# Designing a nanobody against a RelE/ParE family toxin

Our target is a type II toxin-antitoxin system RelE/ParE family toxin from an unclassified Novosphingobium.

Target sequence: MPSFRITVAARYDLADIDDYSVERFGEEAAEAYARGLTEAFLFLTRYPLSGRLRPELPADTRCKTYRSHLIFYRFTDDTVFIQRILHHSQDAAAHLRP

Starting nanobody, numbered sequentially along the chain: QVQLQESGGGLVQAGGSLRLSCTVSGRTSSVRTLGWFRQAAGKGREFVAAMVVGTGLTYHTDSVKGRFTISKDSAKNTMYLQMNSLKPEDTAVYYCAHSRLRVLPTHAEEYDNWGQGTQVTVSS

Predicted starting complex, target first:
Amino acid sequence: MPSFRITVAARYDLADIDDYSVERFGEEAAEAYARGLTEAFLFLTRYPLSGRLRPELPADTRCKTYRSHLIFYRFTDDTVFIQRILHHSQDAAAHLRP
Amino acid sequence: QVQLQESGGGLVQAGGSLRLSCTVSGRTSSVRTLGWFRQAAGKGREFVAAMVVGTGLTYHTDSVKGRFTISKDSAKNTMYLQMNSLKPEDTAVYYCAHSRLRVLPTHAEEYDNWGQGTQVTVSS
């Protein structure tokens, strides 16, 4: 069964989202948002090609929307690598290049 | 800081059952995911199961799905791993760990602190 991994950069993105959600909307809202993100990640493990291919980004990066954020990932060796989770107003190219 | 203490390990016959406990203490407000890993002799730590504390969302690795069940007693700050239909290949040191991530982390590098481990030995 395919699985997902959360990269170091994506872990920082998730921490930032959580901090913002708790500060602005409280613990319950933060948990609900994270639950939806988890479900989105699990969906990608079942349908890894469902995200829109972004040819302008490196390494066959795909993108899937979850509410106000875009999940950037790649799929290889039966594993979904969650690379970044960026607010849809952010410049993906700038954040996905080192 | 967060402290984790495993218990409930031991020797059990193949086909038998065992329940592991992980008691969580200290600054538990940062504990958002609890997970179980295991390490067989000479191997790396392998993900077994995890639970998001607030939502109860769980995930089990394929090799234990249907046999192992992760659960939590919130009143006791204790997570459990019920292990049924045990096989010799389940023999390992079992570790509990926590993560500040609410999204289910399935790899060891995604976890922040670890318990000391409890030995599970399954005889043929």
């Amino acid at each position: 069964m395919p699985s997902f991994r959360i990269t170091v950069a994506a872990r920082y993105d998730l921490a930032d989202i959580d901090d913002y959600s708790v500060e602005r909307f409280g613990e319950e809202a933060a948990e609900a948002y994270a639950r939806g993100l988890t479900e989105a990640f699990l969906f990608l493990t079942r349908y890894p090609l469902s995200g829109r291919l972004r040819p302008e980004l490196p390494a066959d990066t795909r993108c899937k929307t979850y509410r106000s954020h875009l999940i950037f990932y790649r799929f290889t060796d039966d594993t979904v690598f969650i690379q970044r989770i960026l607010h849809h107003s952010q410049d993906a190219a700038a954040h996905l290049r080192p | 800081q967060v402290q984790l203490q495993e218990s409930g390990g031991g020797l059990v016959q193949a086909g038998g059952s065992l329940r592991l406990s992980c008691t969580v203490s200290g600054r538990t407000s940062s504990v958002r995911t609890l997970g179980w890993f295991r390490q067989a002799a000479g191997k790396g730590r392998e993900f077994v199961a995890a639970m998001v504390v607030g939502t109860g969302l769980t995930y089990h690795t394929d090799s234990v799905k249907g046999r192992f069940t992760i659960s939590k007693d919130s009143a006791k700050n204790t997570m459990y791993l019920q292990m049924n239909s045990l096989k010799p290949e389940d023999t390992a040191v079992y570790y509990c760990a926590h993560s500040r991530l609410r999204v289910l982390p399935t790899h060891a590098e995604e976890y922040d602190n670890w318990g000391q481990g409890t030995q599970v030995t399954v005889s043929s």

Every structure and every change in binding here is a computational prediction rather than a measurement.

## Round 1: Positions 105 and 106

We begin in the nanobody's CDR3 loop, changing proline 105 to leucine and threonine 106 to proline. In silico, the pair outperforms the starting design by a wide margin.

Neither original residue keeps a steady contact. Now Pro106 rests against the target's Phe4, while Leu105 only grazes Ile6. Elsewhere, the binder's Leu104 picks up the target's Leu42, and its Thr55 gains a backbone hydrogen bond to Arg35. Better hydrophobic coverage may explain the gain, though we cannot divide the credit. Both mutations go forward in what becomes the current lead.

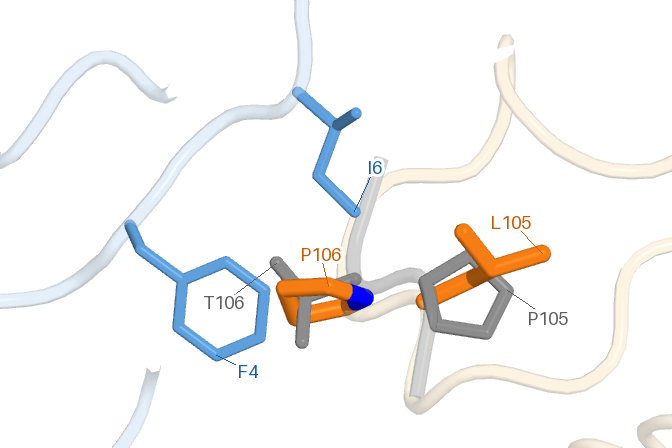
Proline 105 to leucine and threonine 106 to proline, with old side chains gray, new ones orange, and the target's Phe4 and Ile6 blue. Here and below, any dashes link polar atoms that lie close in one sampled model; the text counts only contacts that most of the models share.

## Round 2: Position 102

Staying in CDR3, we take arginine 102 to asparagine. This variant badly underperforms the current lead in silico.

Consider where the arginine sits. It lies against the target's Ala30 and Ala34 and forms salt bridges with Asp18, Glu27 and Glu31, an acidic patch on the helices. Asparagine is short and neutral, so it presumably cannot span those acids, and the model no longer places the nanobody reliably. We keep arginine.

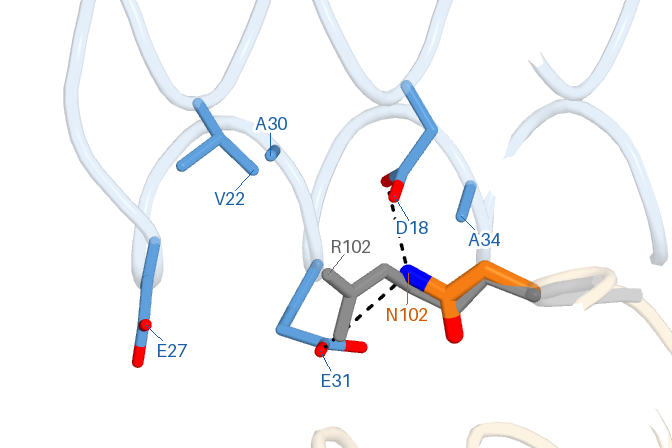
Arginine 102 to asparagine, with the target's Asp18, Glu27 and Glu31.

## Round 3: Positions 59 and 109

Next come tyrosine 59 to arginine in CDR2 and glutamate 109 to serine in CDR3. Together they underperform heavily in silico, and both are dropped.

In the current lead, Glu109 forms a salt bridge with the target's Arg5, which serine cannot replace. Tyr59 has no steady partner, and Arg59 merely brushes the target's Phe4. The binder's Leu104 also loses Phe4 and Leu42. Either the lost charge pair or the disturbed packing could be responsible.

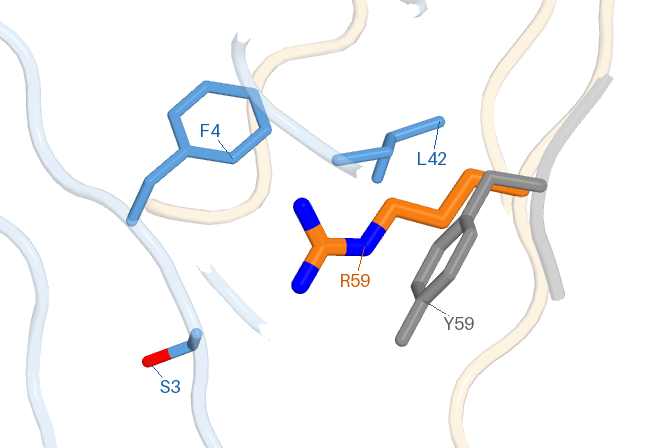
Tyrosine 59 to arginine, with the target's Ser3, Phe4 and Leu42.

## Round 4: Position 102

What about arginine 102 to lysine? It underperforms the current lead in silico by a long way.

Lysine keeps the positive charge, yet no trustworthy binding pose emerges. So charge alone seems insufficient. Arginine's longer reach and broad guanidinium group probably let it engage Asp18, Glu27 and Glu31 on the target together, in a way lysine's amine cannot.

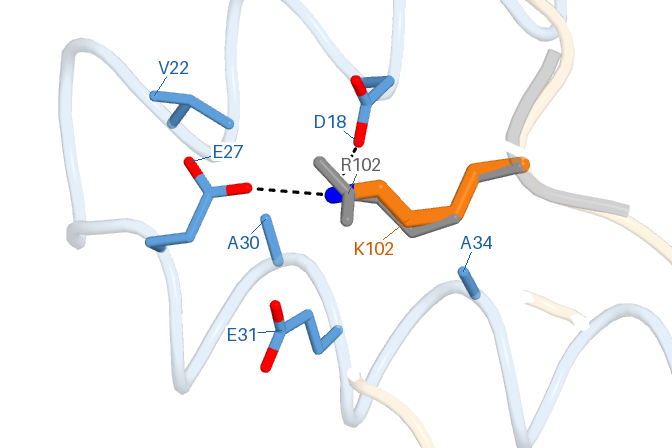
Arginine 102 to lysine, with the target's Asp18, Glu27 and Glu31.

## Round 5: Positions 55 and 102

Now we combine threonine 55 to tryptophan, in CDR2, with arginine 102 to isoleucine. The result severely underperforms in silico and is set aside.

Thr55 lies against the target's Glu31 and Arg35, where tryptophan adds considerable bulk, and isoleucine cannot make arginine's salt bridges. The predicted complex is too uncertain to show new contacts, and we cannot separate the two effects.

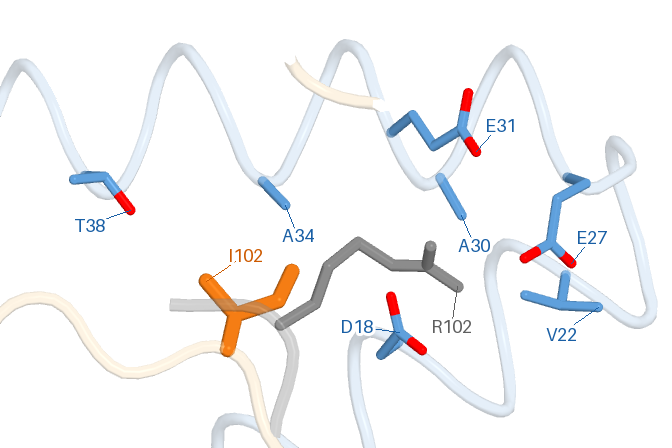
Arginine 102 to isoleucine, laid onto the earlier design's pose, with the target's Asp18, Glu27, Glu31 and Ala34.

## Round 6: Positions 54 and 57

Both mutations here are in CDR2: glycine 54 to phenylalanine and leucine 57 to phenylalanine. This design outperforms the current lead in silico.

Gly54 hardly reaches the target's Glu31, whereas Phe54 lies across Glu27, Glu28 and Glu31. Remember that glutamate has a hydrocarbon stem on which a ring can rest. Position 57 trades the target's Thr38 for Arg35, which the binder's Thr55 releases. Broader coverage of this helix is a plausible reason for the gain, and we carry both rings forward.

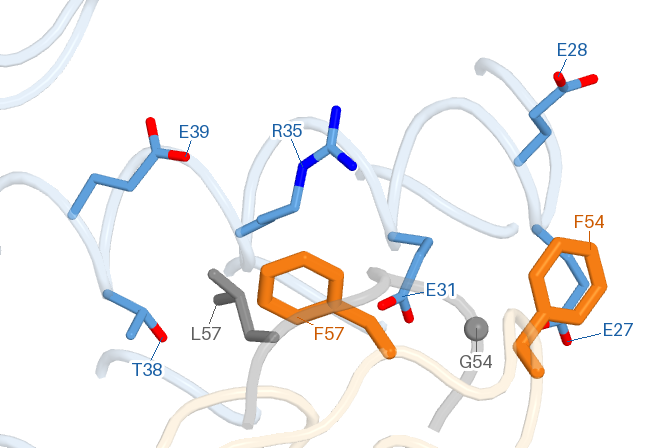
Glycine 54 and leucine 57 to phenylalanine, with the target's Glu27, Glu28, Glu31, Arg35 and Thr38.

## Round 7: Position 106

Back in CDR3, we change proline 106 to leucine. In silico it outperforms the current lead and takes its place.

Both side chains sit against the target's Phe4, but the surroundings change. The binder's His107 gains a hydrogen bond to Ser3, its Tyr59 meets Leu42, and its Asp62 meets Met1, although its Thr55 leaves Glu31. Leucine may cover the ring better, or removing proline's backbone constraint may let the loop settle along the strand.

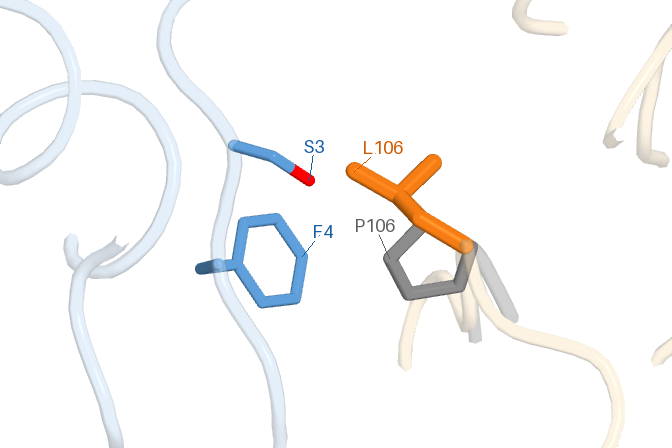
Proline 106 to leucine, with the target's Ser3 and Phe4.

## Round 8: Position 104

Nearby, we try leucine 104 to tyrosine, which sharply underperforms in silico.

The direct contacts do not explain this: both residues touch the target's Phe4, Thr38 and Leu42 and keep a backbone hydrogen bond to Thr38. Around them, some contacts form, while the binder's Tyr59, Arg102 and Val103 each lose packing. Perhaps the larger ring displaces its neighbors. Leucine stays.

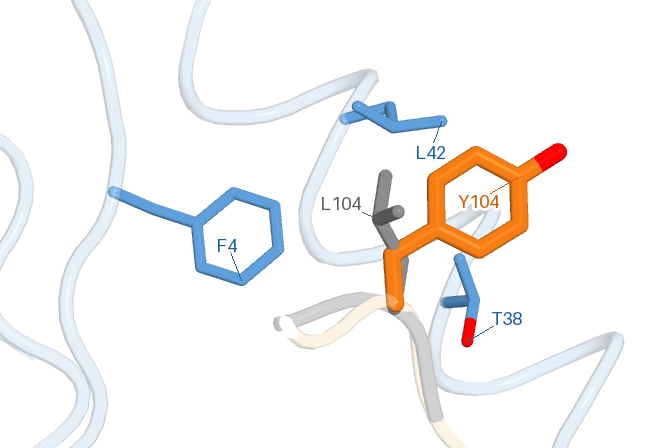
Leucine 104 to tyrosine, with the target's Phe4, Thr38 and Leu42.

## Round 9: Position 101

Suppose we change leucine 101 to glutamate, also in CDR3. The variant underperforms the current lead in silico.

Leucine covers the target's Arg11, Leu14 and Ala15. Glutamate gains a salt bridge with Arg11 but gives up both nonpolar partners, and the binder's Arg32 loses its bridge to Asp18. The new charge pair apparently does not repay those losses, so we keep leucine.

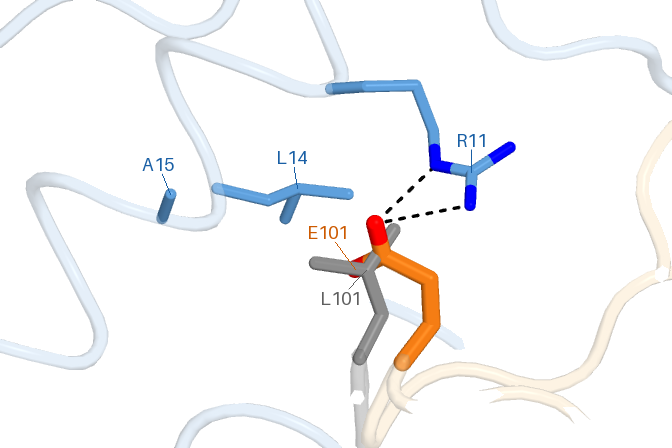
Leucine 101 to glutamate, with the target's Arg11, Leu14 and Ala15.

## Round 10: Positions 105 and 110

This round pairs leucine 105 to arginine with glutamate 110 to threonine. In silico, the combination underperforms by a large margin.

Leu105 only skims the target's Ile6, but Glu110 hydrogen bonds to that residue's backbone and leans on Arg11. With both replaced, the model finds no convincing arrangement. Adding a positive charge and removing a negative one may be unfavorable near the target's arginines, though we have no new contacts to confirm that.

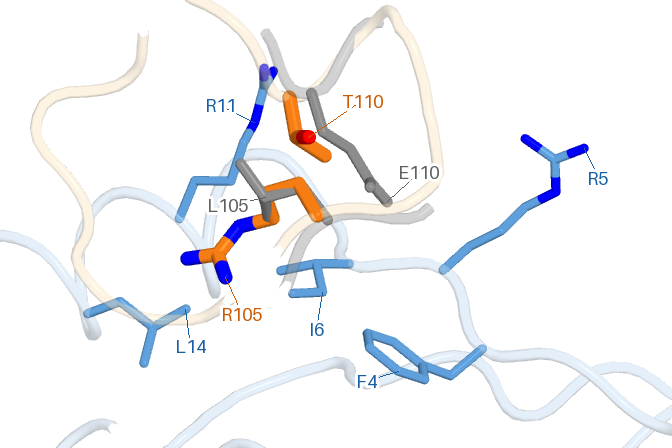
Leucine 105 to arginine and glutamate 110 to threonine, with the target's Arg5, Ile6 and Arg11.

## Round 11: Positions 101 and 102

We now mutate neighbors, leucine 101 to aspartate and arginine 102 to glycine. They greatly underperform the current lead in silico.

Like glutamate before it, Asp101 pairs with the target's Arg11 and abandons Leu14 and Ala15. Gly102 makes no lasting contact, and the binder's Arg32 again loses Asp18. Weakening the hold on both the nonpolar and acidic patches likely outweighs the packing gained elsewhere.

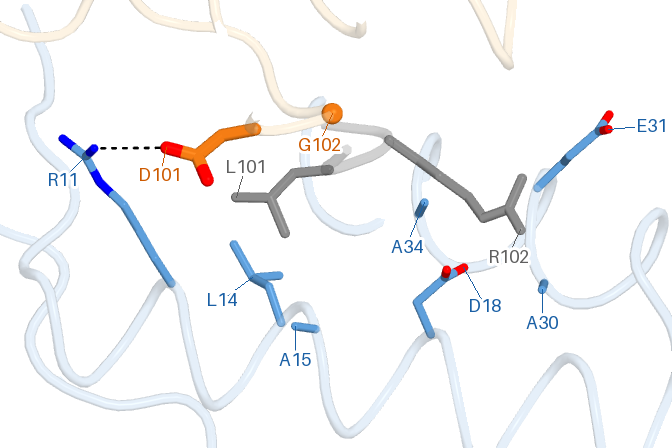
Leucine 101 to aspartate and arginine 102 to glycine, with the target's Arg11, Leu14, Ala15, Asp18 and Glu31.

## Round 12: Positions 104 and 107

Take leucine 104 to valine together with histidine 107 to tyrosine. This pair underperforms in silico, and neither is kept.

The shorter valine holds the target's Thr38 but no longer reaches Phe4 or Leu42. Tyr107 lies along the target's strand and keeps histidine's hydrogen bond to Ser3, while losing those to Arg5 and the Phe4 backbone. Either loss could matter.

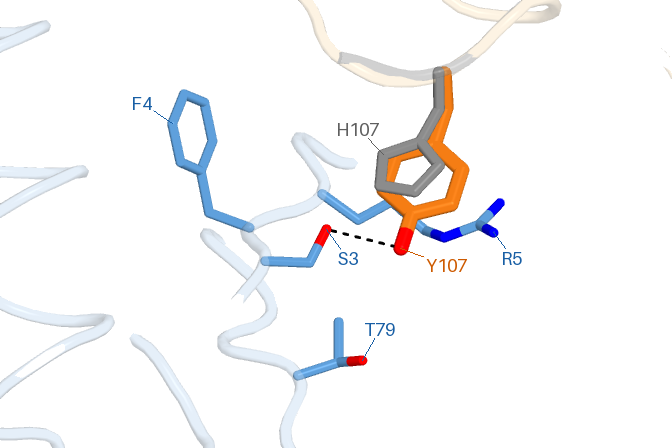
Histidine 107 to tyrosine, with the target's Ser3, Phe4 and Arg5.

## Round 13: Positions 102 and 107

Here we have arginine 102 to alanine and histidine 107 to phenylalanine. Against the current lead, the design underperforms in silico.

Ala102 makes only glancing contact with the target's helix. Phe107 touches the target's Ser3 and Arg5, but its ring cannot supply histidine's hydrogen bonds. The binder's Arg32 gains a salt bridge with Glu31, which might partly cushion the loss of Arg102.

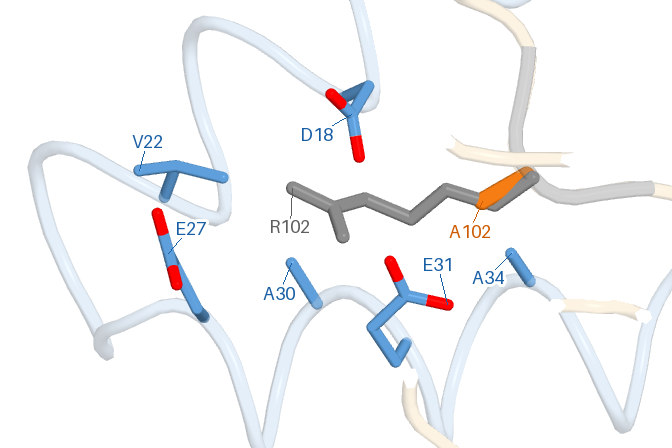
Arginine 102 to alanine, with the target's Asp18, Glu27, Glu31 and Ala34.

## Round 14: Position 52

Over in CDR2, we change valine 52 to histidine. It underperforms in silico, so valine remains.

Valine scarcely meets the target's Glu31, while histidine presses against it and forms a hydrogen bond. The cost seems to lie elsewhere. The binder's Leu101 loses Leu14 and Ala15, its Arg32 loses Asp18, and its Arg100 comes close to the target's similarly charged Arg11.

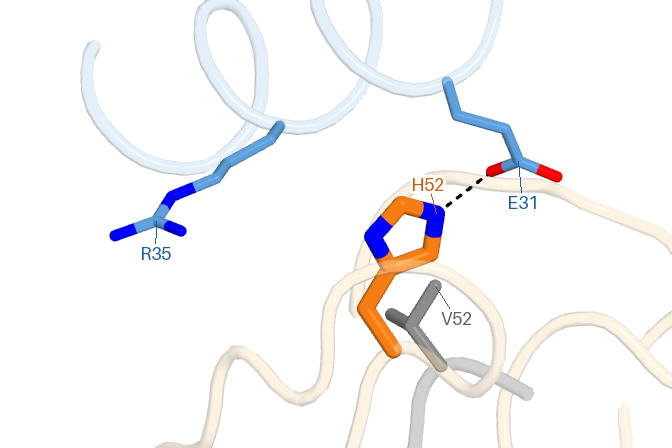
Valine 52 to histidine, with the target's Glu31 and Arg35.

## Round 15: Position 102

Now consider arginine 102 to valine on its own. In silico, it drastically underperforms the current lead.

Valine still touches the target's Asp18 and Ala34, but the salt bridges disappear, along with the packing against Ala30 and Glu31. A small hydrophobic group appears to be a poor substitute for a long, charged one here.

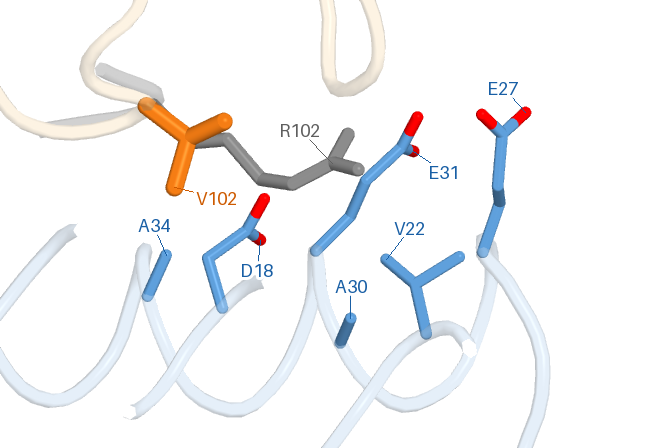
Arginine 102 to valine, with the target's Asp18, Glu27, Glu31 and Ala34.

## Round 16: Positions 55 and 110

We change threonine 55 to serine and glutamate 110 to aspartate. These conservative mutations strongly underperform in silico.

Ser55 turns a faint contact with the target's Glu31 into a hydrogen bond, and Asp110 forms salt bridges with the target's Arg5 and Arg11. However, the shorter acid loses the hydrogen bond to the Ile6 backbone, and the binder's His107 loses its bonds to Arg5 and the Phe4 backbone. Those strand contacts may be worth more than the new charge pairs, though neither mutation is tested alone.

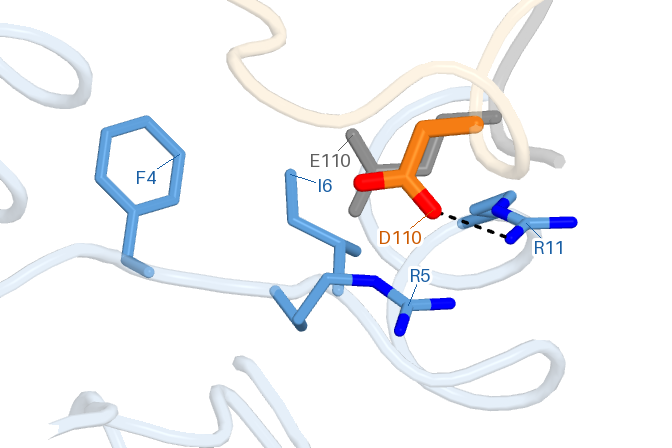
Glutamate 110 to aspartate, with the target's Phe4, Arg5, Ile6 and Arg11.

## What this target wants from a binder

The best design comes from round 7 and far outperforms the start in silico. It carries Phe54, Phe57, Leu105 and Leu106, and its interface is predicted with confidence.

Final sequence: QVQLQESGGGLVQAGGSLRLSCTVSGRTSSVRTLGWFRQAAGKGREFVAAMVVFTGFTYHTDSVKGRFTISKDSAKNTMYLQMNSLKPEDTAVYYCAHSRLRVLLLHAEEYDNWGQGTQVTVSS

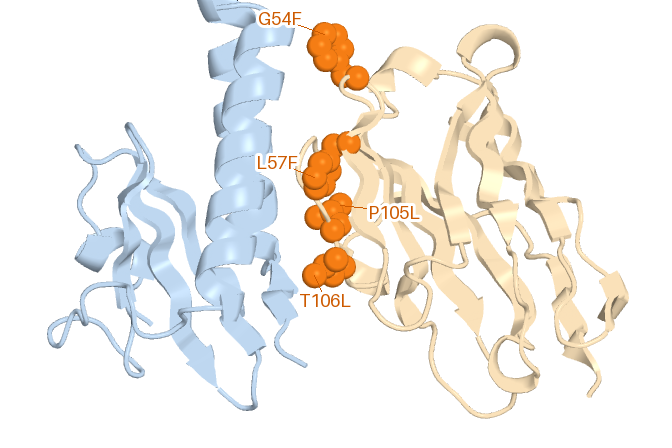
The whole final complex, with the target pale blue, the binder pale orange, and side chains that differ from the start as orange spheres.

Most clearly, the predictions favor arginine at binder position 102, spanning the target's Asp18, Glu27 and Glu31, with the binder's Arg32 also engaging Asp18. Around it they favor medium-sized hydrophobic side chains: Leu101 on the target's Leu14 and Ala15, Val103 on Leu14, Ala34 and Phe41, Leu104 on Phe4, Thr38 and Leu42, and Leu106 on Phe4.

Along the target's strand, from Ser3 to Ile6, they favor the binder's polar His107, Glu109 and Glu110, which supply hydrogen bonds and a salt bridge. In CDR2 they favor Phe54 and Phe57 as a pair, the first ending up against the target's Glu28 and Glu31 and the second against Thr38.

The predictions discourage replacing Arg102, even with lysine, putting an acid at 101, or introducing tyrosine at 104 or histidine at 52. Changes at 107, 109 and 110 also fare poorly, though always alongside another mutation. In these models, a new salt bridge or hydrogen bond is a poor trade when it costs established packing or the hydrogen bonds along the target's strand.